The target was a bacterial protein of the PqqD family, or possibly one domain of it. Its binding site spanned several beta strands, the adjoining loops and the helices beside them.

Target sequence: MEFKRHVKWRTEKFGAVIFETLKEKLFITNDIGADILKGIGEGKAADEIVRELAEIYNCDKAVIQKDVNEYIASLTQNGIIAGETE

The binder was a nanobody, which began as: QVQLQESGGGSVQAGGSLTLSCAASGYTDSIYLVGWFRQAPGKENEGVAAIRWRSGSTTYADSVKGRFTISRDNAKDTVYLRMNSLKPEDTAIYYCASAGSLRGRPLVEMYWGQGTQVTVSS

The predicted pose of the binder on its target:
């Protein structure tokens, strides 16, 4: 998965802001969402992102897996990332 | 839906002050965060300040910290940006934006106001 060309994002003290420039939309996310965005930008697979977040937040891996999957689905639905090779 | 209306922009000399207002209406109970953003010609959108709706906690960009204050009127659905010690580089269109609850939805689309022009001349 990777960011689409028309997407920019940056970290903020509250998390992150995502700019989708084709539809002219902005999104806000929290600290966990910002960490997921960093992993995507670094080319990490979802399972690596899940492992890292579970360690950082000392949280059940199954809970983090579900949150990461739902977040990635939301990013795909909003045109922020390509969820597959298309 | 949340509707936002900015006001309070204008022209001032360097060192001057302005207070921007962002009036929210509609489903304001859903608001989690209100932020001020700015865009100068030829530059990227920059986050300026944000306030969490329920807690009142605030964040500021380093470029404005100590000069700008974001606040919320507890009796109104209005957020203010008090801007002191204004500099020419603060010249931009200022936008307020709101994001709804992050409960169960860590990614939330922001709703924009129309923007208000701030011009700081030397």
């Amino acid at each position: 998965m990777e960011f689409k060309r028309h997407v920019k994002w940056r970290t903020e003290k509250f998390g992150a802001v995502i700019f989708e420039t084709l539809k002219e939309k902005l999104f806000i996310t929290n600290d966990i969402g910002a960490d997921i965005l960093k992993g995507i930008g670094e080319g990490k697979a979802a399972d690596e992102i899940v492992r890292e977040l579970a360690e950082i937040y000392n949280c059940d891996k199954a809970v983090i897996q579900k949150d990461v999957n739902e977040y990635i689905a939301s990013l795909t639905q909003n045109g922020i990332i390509a969820g597959e090779t298309e | 839906q949340v509707q936002l209306q900015e006001s309070g922009g204008g022209s001032v000399q360097a060192g001057g002050s302005l207070t921007l207002s962002c009036a929210a209406s509609g489903y304001t109970d859903s608001i989690y965060l209100v932020g001020w953003f700015r865009q100068a010609p030829g530059k990227e959108n920059e986050g300026v300040a944000a306030i969490r709706w329920r807690s009142g906690s605030t964040t500021y960009a380093d470029s404005v910290k100590g000069r700008f204050t974001i606040s919320r009127d507890n009796a109104k659905d209005t957020v203010y940006l008090r801007m002191n010690s204004l500099k020419p580089e603060d010249t931009a269109i200022y936008y307020c934006a709101s994001a709804g609850s992050l409960r169960g939805r860590p990614l939330v689309e922001m709703y924009w106001g129309q923007g208000t022009q701030v011009t700081v001349s030397s």

All structures and outcomes here were computed, and none was checked by experiment. Residues are numbered sequentially along each chain, without an antibody numbering scheme.

The first variant put isoleucine in place of Leu107, a CDR3 residue that lay against target Phe27, Tyr71, Ser74 and Leu75. With this mutation included, the binder was predicted to underperform its parent, meaning the best design up to that point. No reliable bound arrangement emerged, so leucine stayed. Isoleucine branches closer to the backbone, which may have fitted poorly between strand and helix.

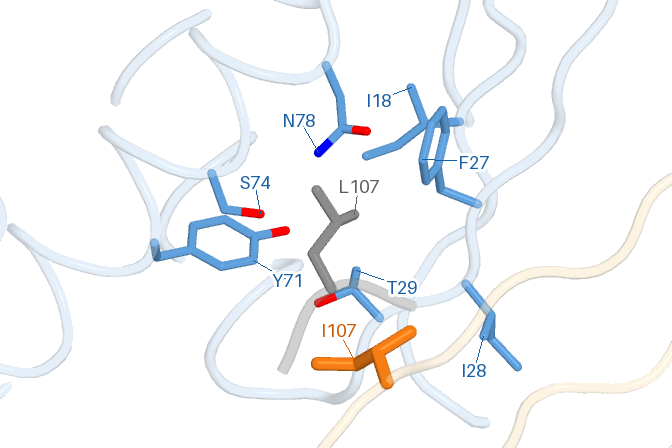
Isoleucine (new, orange) in place of Leu107 (old, gray), overlaid on the parent's pose near target Phe27, Tyr71 and Ser74 (blue). Dashes in these pictures mark polar contacts in a single prediction; some don't hold up in repeat predictions, and the text doesn't count them.

Lysine in place of Ala99 changed a CDR3 residue that touched target Ile28. The modelled interaction lost strength against the parent, and the binder could not be placed with confidence. A long, charged side chain probably suited this hydrophobic contact poorly.

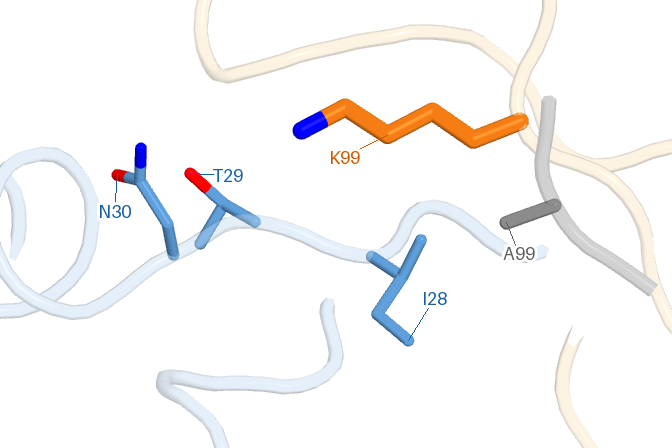
Lysine in place of Ala99, with target Ile28, Thr29 and Asn30.

Next came leucine in place of Thr59 in CDR2 and glutamate in place of Leu102 in CDR3. The old residues met target Lys13 and Asn30, respectively. Relative to the parent, the pair made a poorer predicted binder. Without a dependable complex, neither mutation could be singled out.

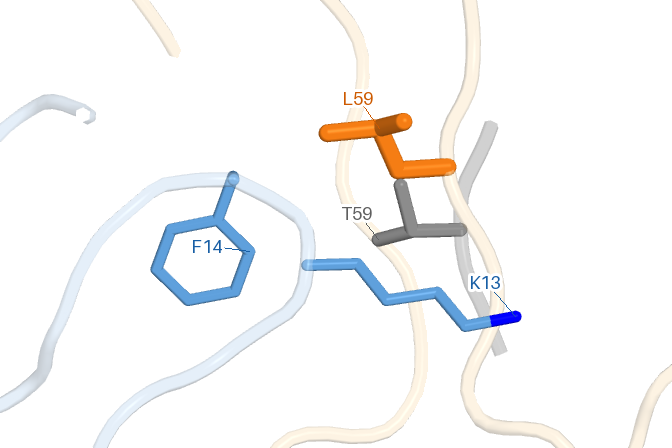
Leucine in place of Thr59, with target Lys13 and Phe14.

Another variant combined glutamate in place of Thr59 with tryptophan in place of both Ala99 and Glu109. Thr59 touched target Lys13 and Ala99 target Ile28, while Glu109 in CDR3 lay against target Phe27 and formed a salt bridge with target Lys25. With these included, the binder was expected to fall short of the parent. Its placement was uncertain, leaving crowding and loss of the salt bridge as possible causes.

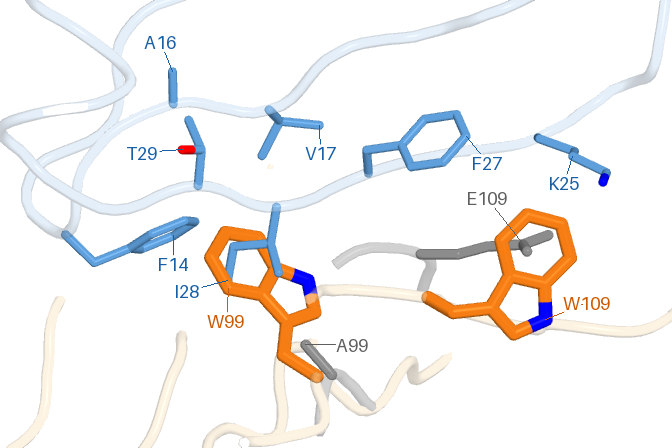
Tryptophan in place of Ala99 and Glu109, overlaid on the parent's pose near target Lys25, Phe27 and Ile28.

Phenylalanine in place of Ala50 and leucine in place of Arg52, both in CDR2, came with lysine in place of Arg105 in CDR3. Arg52 had grazed target Phe14, and the others had no consistent contact. The predicted interaction gained strength, and this variant became the parent. Phe50 now rested against target Glu12, Phe14 and Val17, while Leu52 and Lys105 found no lasting partner. The ring plausibly filled empty space, though this variant alone could not assign credit.

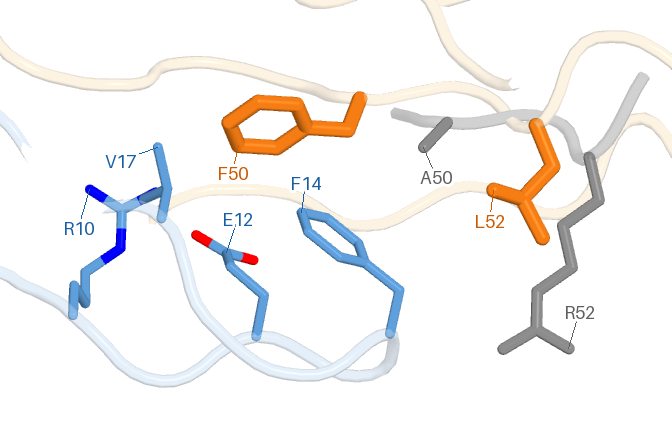
Phenylalanine in place of Ala50 and leucine in place of Arg52, with target Glu12, Phe14 and Val17.

Leucine in place of Pro106 altered a CDR3 residue that touched target Tyr71 and made a backbone hydrogen bond to target Thr29. Relative to the parent, it made a better predicted binder, and it was carried forward. Leu106 kept those contacts and also reached target Ile32, probably burying more hydrophobic surface against the helices.

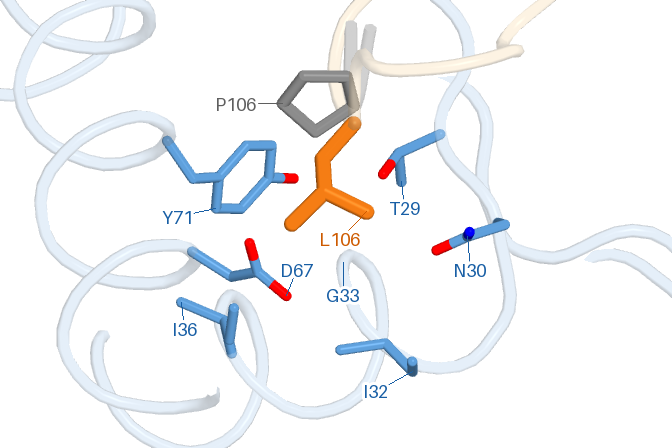
Leucine in place of Pro106, with target Thr29, Ile32 and Tyr71.

Arginine was then tried in place of Thr59, beside target Lys13. With arginine present, the binder was predicted to trail the parent. The contact persisted, but it now brought positive side chains together, a likely penalty.

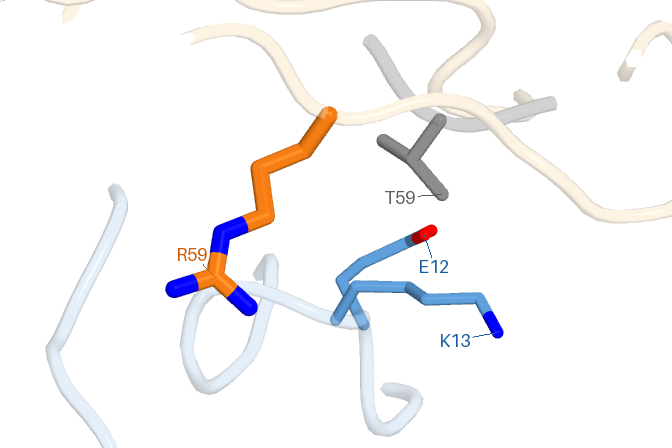
Arginine in place of Thr59, with target Glu12 and Lys13.

Alanine in place of Phe50 removed the ring that met target Glu12, Phe14 and Val17. The computed interaction weakened against the parent. Alanine only brushed target Phe14, and this isolated reversal supported the idea that the ring's packing mattered.

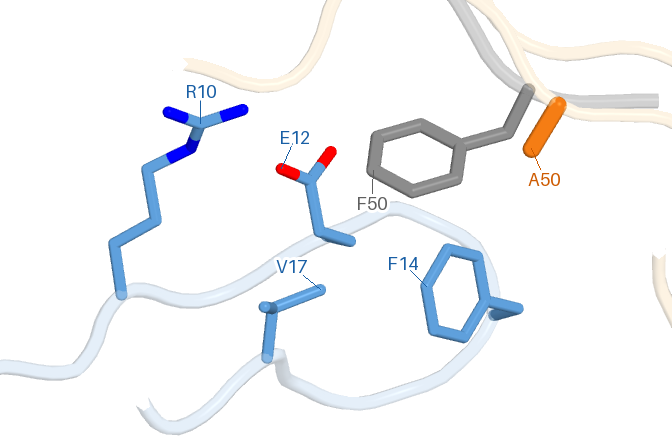
Alanine in place of Phe50, with target Glu12, Phe14 and Val17.

Valine in place of Met110 changed a CDR3 residue that paired backbone to backbone with target Leu26 and lay across Leu26, Phe27 and Ile28 of that strand. The mutation made a poorer predicted binder than the parent. Valine kept the same partners, but binder Phe37 lost target Val17, and binder Phe50 lost target Glu12. The shorter, branched side chain may have shifted how the nanobody sat.

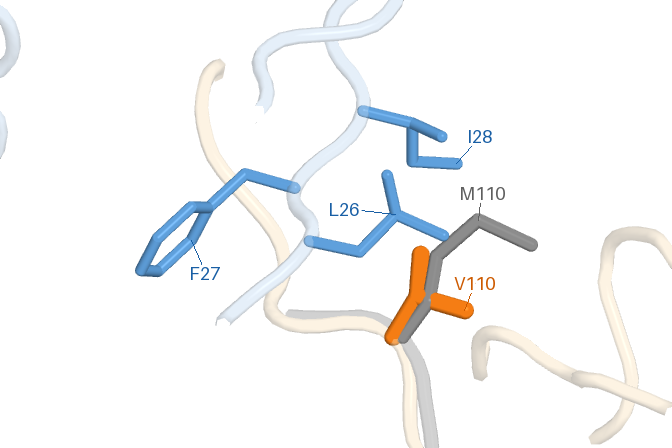
Valine in place of Met110, with target Leu26, Phe27 and Ile28.

The next variant had tyrosine in place of Ala99, methionine in place of Leu106 and leucine in place of Met110. On the target, the old side chains touched Ile28, the Ile32 and Tyr71 pair, and the stretch from Leu26 to Ile28, respectively. With these included, the binder was predicted to fall far below the parent. Met106 added target Asn30 and Asp67, and Tyr99 retained target Ile28, but Leu110 lost target Phe27. Binder Tyr32 and Phe37 also lost packing, and binder Lys65 approached the like-charged target Lys13. These costs may have outweighed the additions.

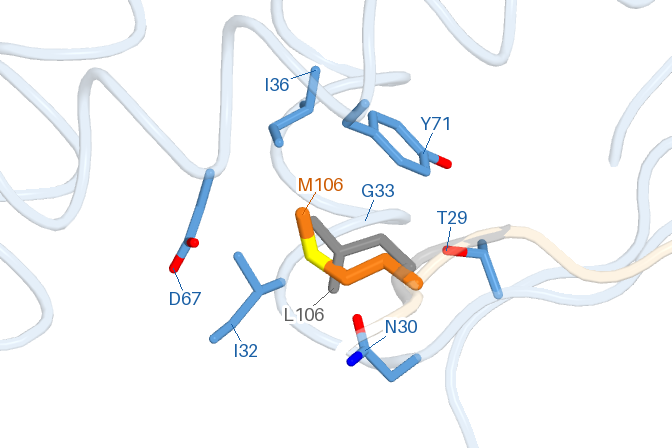
Methionine in place of Leu106, with target Asn30, Ile32, Asp67 and Tyr71.

Tyrosine in place of Leu33, a CDR1 residue then touching target Phe14, was combined with tyrosine in place of Phe50 and phenylalanine in place of Leu106. Those latter positions covered the patches around target Val17 and Ile32, respectively. The modelled interaction lost a great deal of strength against the parent. Tyr33 added target Ile28 and Phe106 added target Asn30 and Asp67, but Tyr50 kept only target Phe14, and binder Tyr32 lost target Ile28. Larger side chains may have displaced useful packing.

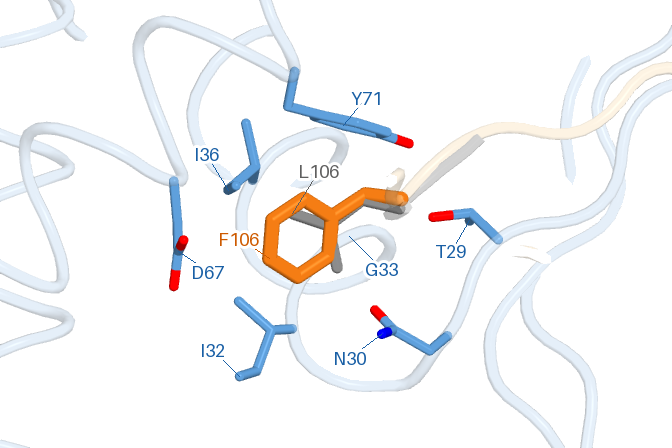
Phenylalanine in place of Leu106, with target Asn30, Ile32, Asp67 and Tyr71.

Serine in place of Leu102, aspartate in place of Leu106 and arginine in place of Glu109 came together. In the parent, Leu102 touched target Thr29, Leu106 target Ile32 and Tyr71, and Glu109 target Phe27. The set made a far poorer predicted binder. Ser102 had no stable contact, Arg109 added target Lys25, and Asp106 hydrogen-bonded to target Asn30 but lost target Ile32. New hydrogen bonds probably could not repay the lost hydrophobic packing, and arginine beside lysine may have added repulsion.

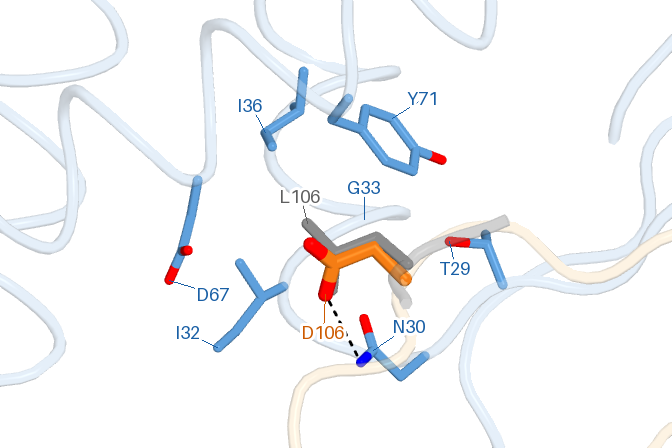
Aspartate in place of Leu106, with target Thr29, Asn30, Ile32 and Tyr71.

Valine in place of Leu107 shortened a side chain nestled among target Phe27, Tyr71, Ser74, Leu75 and Ile80. With this mutation alone, the binder was expected to underperform the parent by a wide margin. Valine reached only target Phe27 and Tyr71, suggesting that the pocket needed leucine's length.

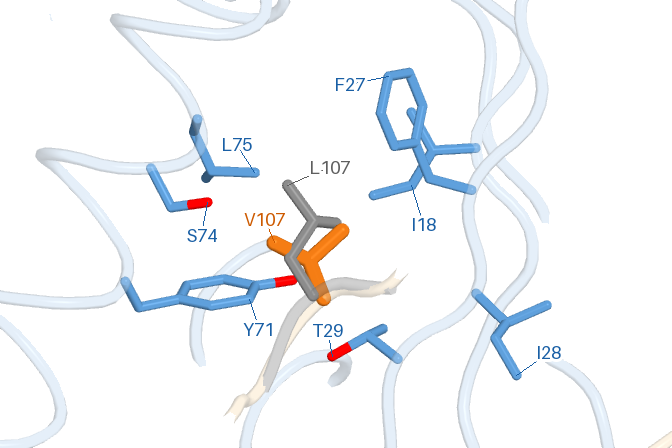
Valine in place of Leu107, with target Phe27, Tyr71, Ser74 and Leu75.

Proline in place of Ala97, isoleucine in place of Leu102 and alanine in place of Leu107 all fell in CDR3. The old residues, in order, skimmed target Leu26, touched target Thr29 and filled the pocket just described. The predicted interaction was much weaker than the parent's, with no trustworthy bound structure. An emptied pocket was a plausible cause, although proline could also have distorted the base of the loop.

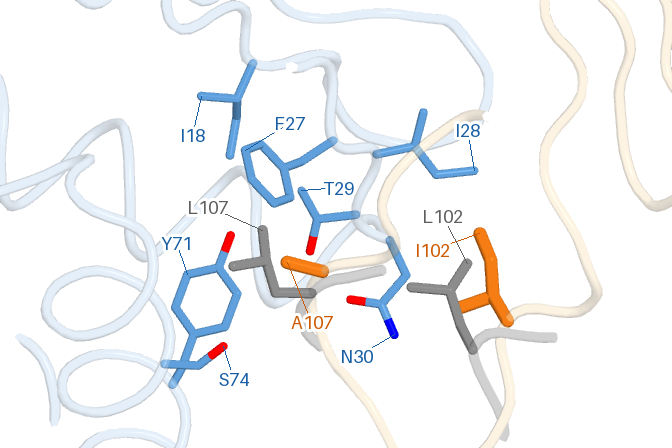
Alanine in place of Leu107 and isoleucine in place of Leu102, with target Phe27, Thr29 and Tyr71.

Phenylalanine in place of Leu33 and tyrosine in place of Leu102 changed residues touching target Phe14 and Thr29, respectively. Relative to the parent, they made a poorer predicted binder. Phe33 gained target Ile28 as binder Tyr32 lost it, and Tyr102 found no regular partner. One ring may merely have taken over a neighbour's contact while the other gave one up.

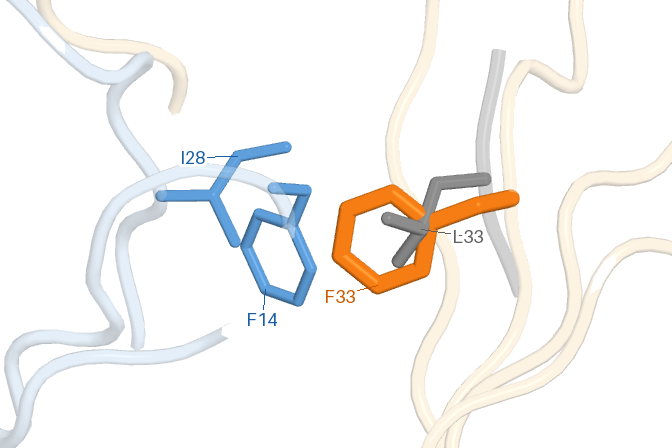
Phenylalanine in place of Leu33, with target Phe14 and Ile28.

Phenylalanine in place of Thr59, beside target Lys13, was paired with glutamine in place of Glu109, beside target Phe27. With both included, the binder was predicted to lag behind the parent. Both contacts survived and Phe59 added target Phe14, so the contacts did not explain the result.

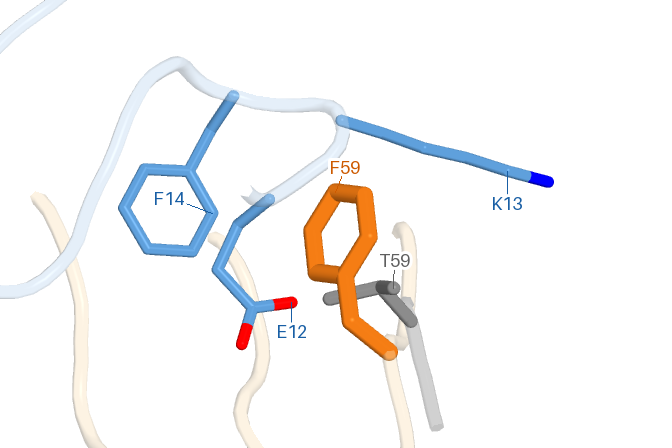
Phenylalanine in place of Thr59, with target Lys13 and Phe14.

Alanine in place of Phe50 was then joined by glycine in place of Leu106. The ring had met target Glu12, Phe14 and Val17, and the leucine target Ile32 and Tyr71. The computed interaction weakened sharply against the parent, and no convincing complex formed in the model. The likely cause was loss of packing on both strands and helices, perhaps compounded by glycine's flexibility.

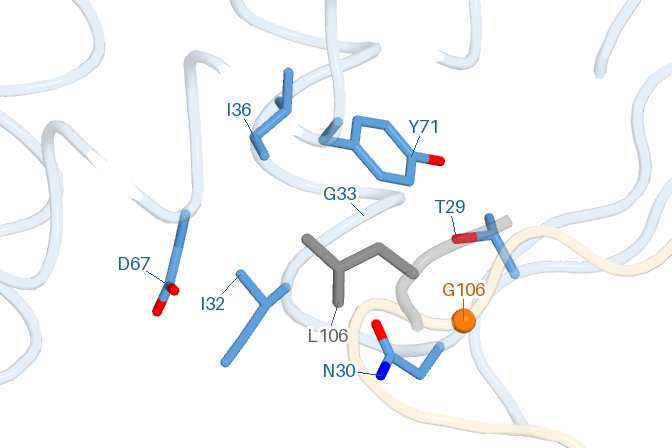
Glycine in place of Leu106, with target Thr29, Ile32 and Tyr71.

Isoleucine was tried in place of both Phe50, on the patch around target Phe14, and Leu107, in the pocket beside target Phe27. Together they made a poorer predicted binder than the parent. Ile50 held only target Phe14, and Ile107 only target Phe27 and Tyr71, though binder Val108 gained packing against target Ile28. Hydrophobicity without the matching shape was apparently insufficient.

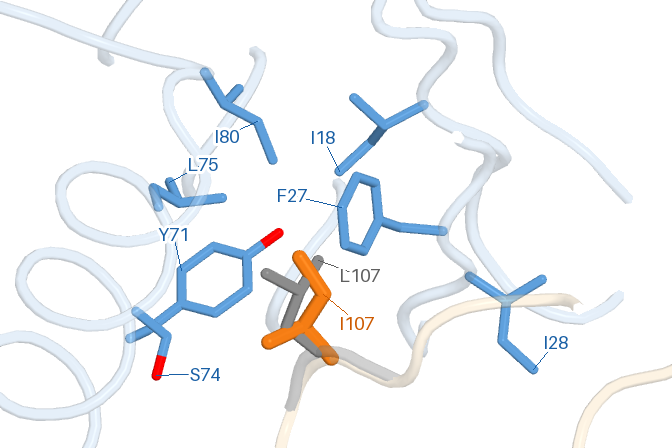
Isoleucine in place of Leu107, with target Phe27, Tyr71, Leu75 and Ile80.

Tyrosine was tried in place of both Thr59, which touched target Lys13, and Val108, a CDR3 residue whose backbone paired with that of target Ile28. With both included, the binder was predicted to outbind the parent, and both were kept. Tyr59 added target Phe14, while Tyr108 preserved the backbone bond. Elsewhere, binder Asn45 hydrogen-bonded to target Arg10, binder Asp62 formed a salt bridge with target Lys13, and binder Arg103 met target Phe27. Binder Phe37 lost target Val17, Phe19 and Leu26. The nanobody may have settled differently, but neither tyrosine could be credited alone.

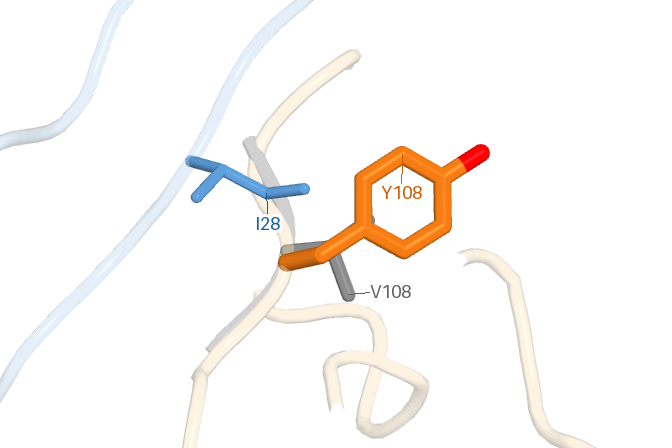
Tyrosine in place of Val108, with target Ile28.

That variant was the best overall, with a confidently modelled interface and far better predicted binding than the start. It carried the mutations to Phe50, Leu52, Tyr59, Lys105, Leu106 and Tyr108.

Final sequence: QVQLQESGGGSVQAGGSLTLSCAASGYTDSIYLVGWFRQAPGKENEGVAFILWRSGSTYYADSVKGRFTISRDNAKDTVYLRMNSLKPEDTAIYYCASAGSLRGKLLYEMYWGQGTQVTVSS

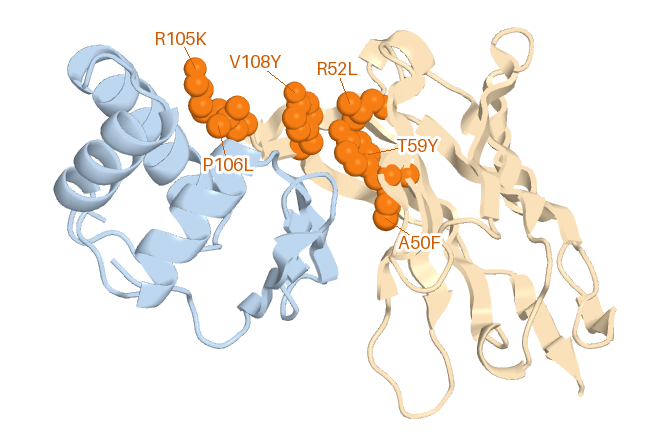
The final complex, with the target pale blue, the binder pale orange and the side chains that differ from the start as orange spheres.

Taken together, the predictions favored a CDR3 whose backbone at positions 108 and 110 paired with the target strand at Ile28 and Leu26, supported by well-fitted hydrophobic side chains. Single mutations gave the clearest preferences: leucine at binder position 107 for the pocket between strand and helix, leucine at 106 for target Ile32 and Tyr71, methionine at 110 across the strand, and phenylalanine at 50 beside target Phe14. Tyrosines at 59 and 108 were favored as a pair. Complementary charges surrounded this core in the final model, with binder Asp62 meeting target Lys13 and binder Lys105 meeting target Asp67 and Glu70, though neither was tested alone.

The predictions disfavored shortening the core side chains, beta-branched residues at 107 or 110, and positive charge at 59 or 99. Combinations that added bulk at 33 or 99, or put aspartate at 106, also fared poorly, even when they made new contacts.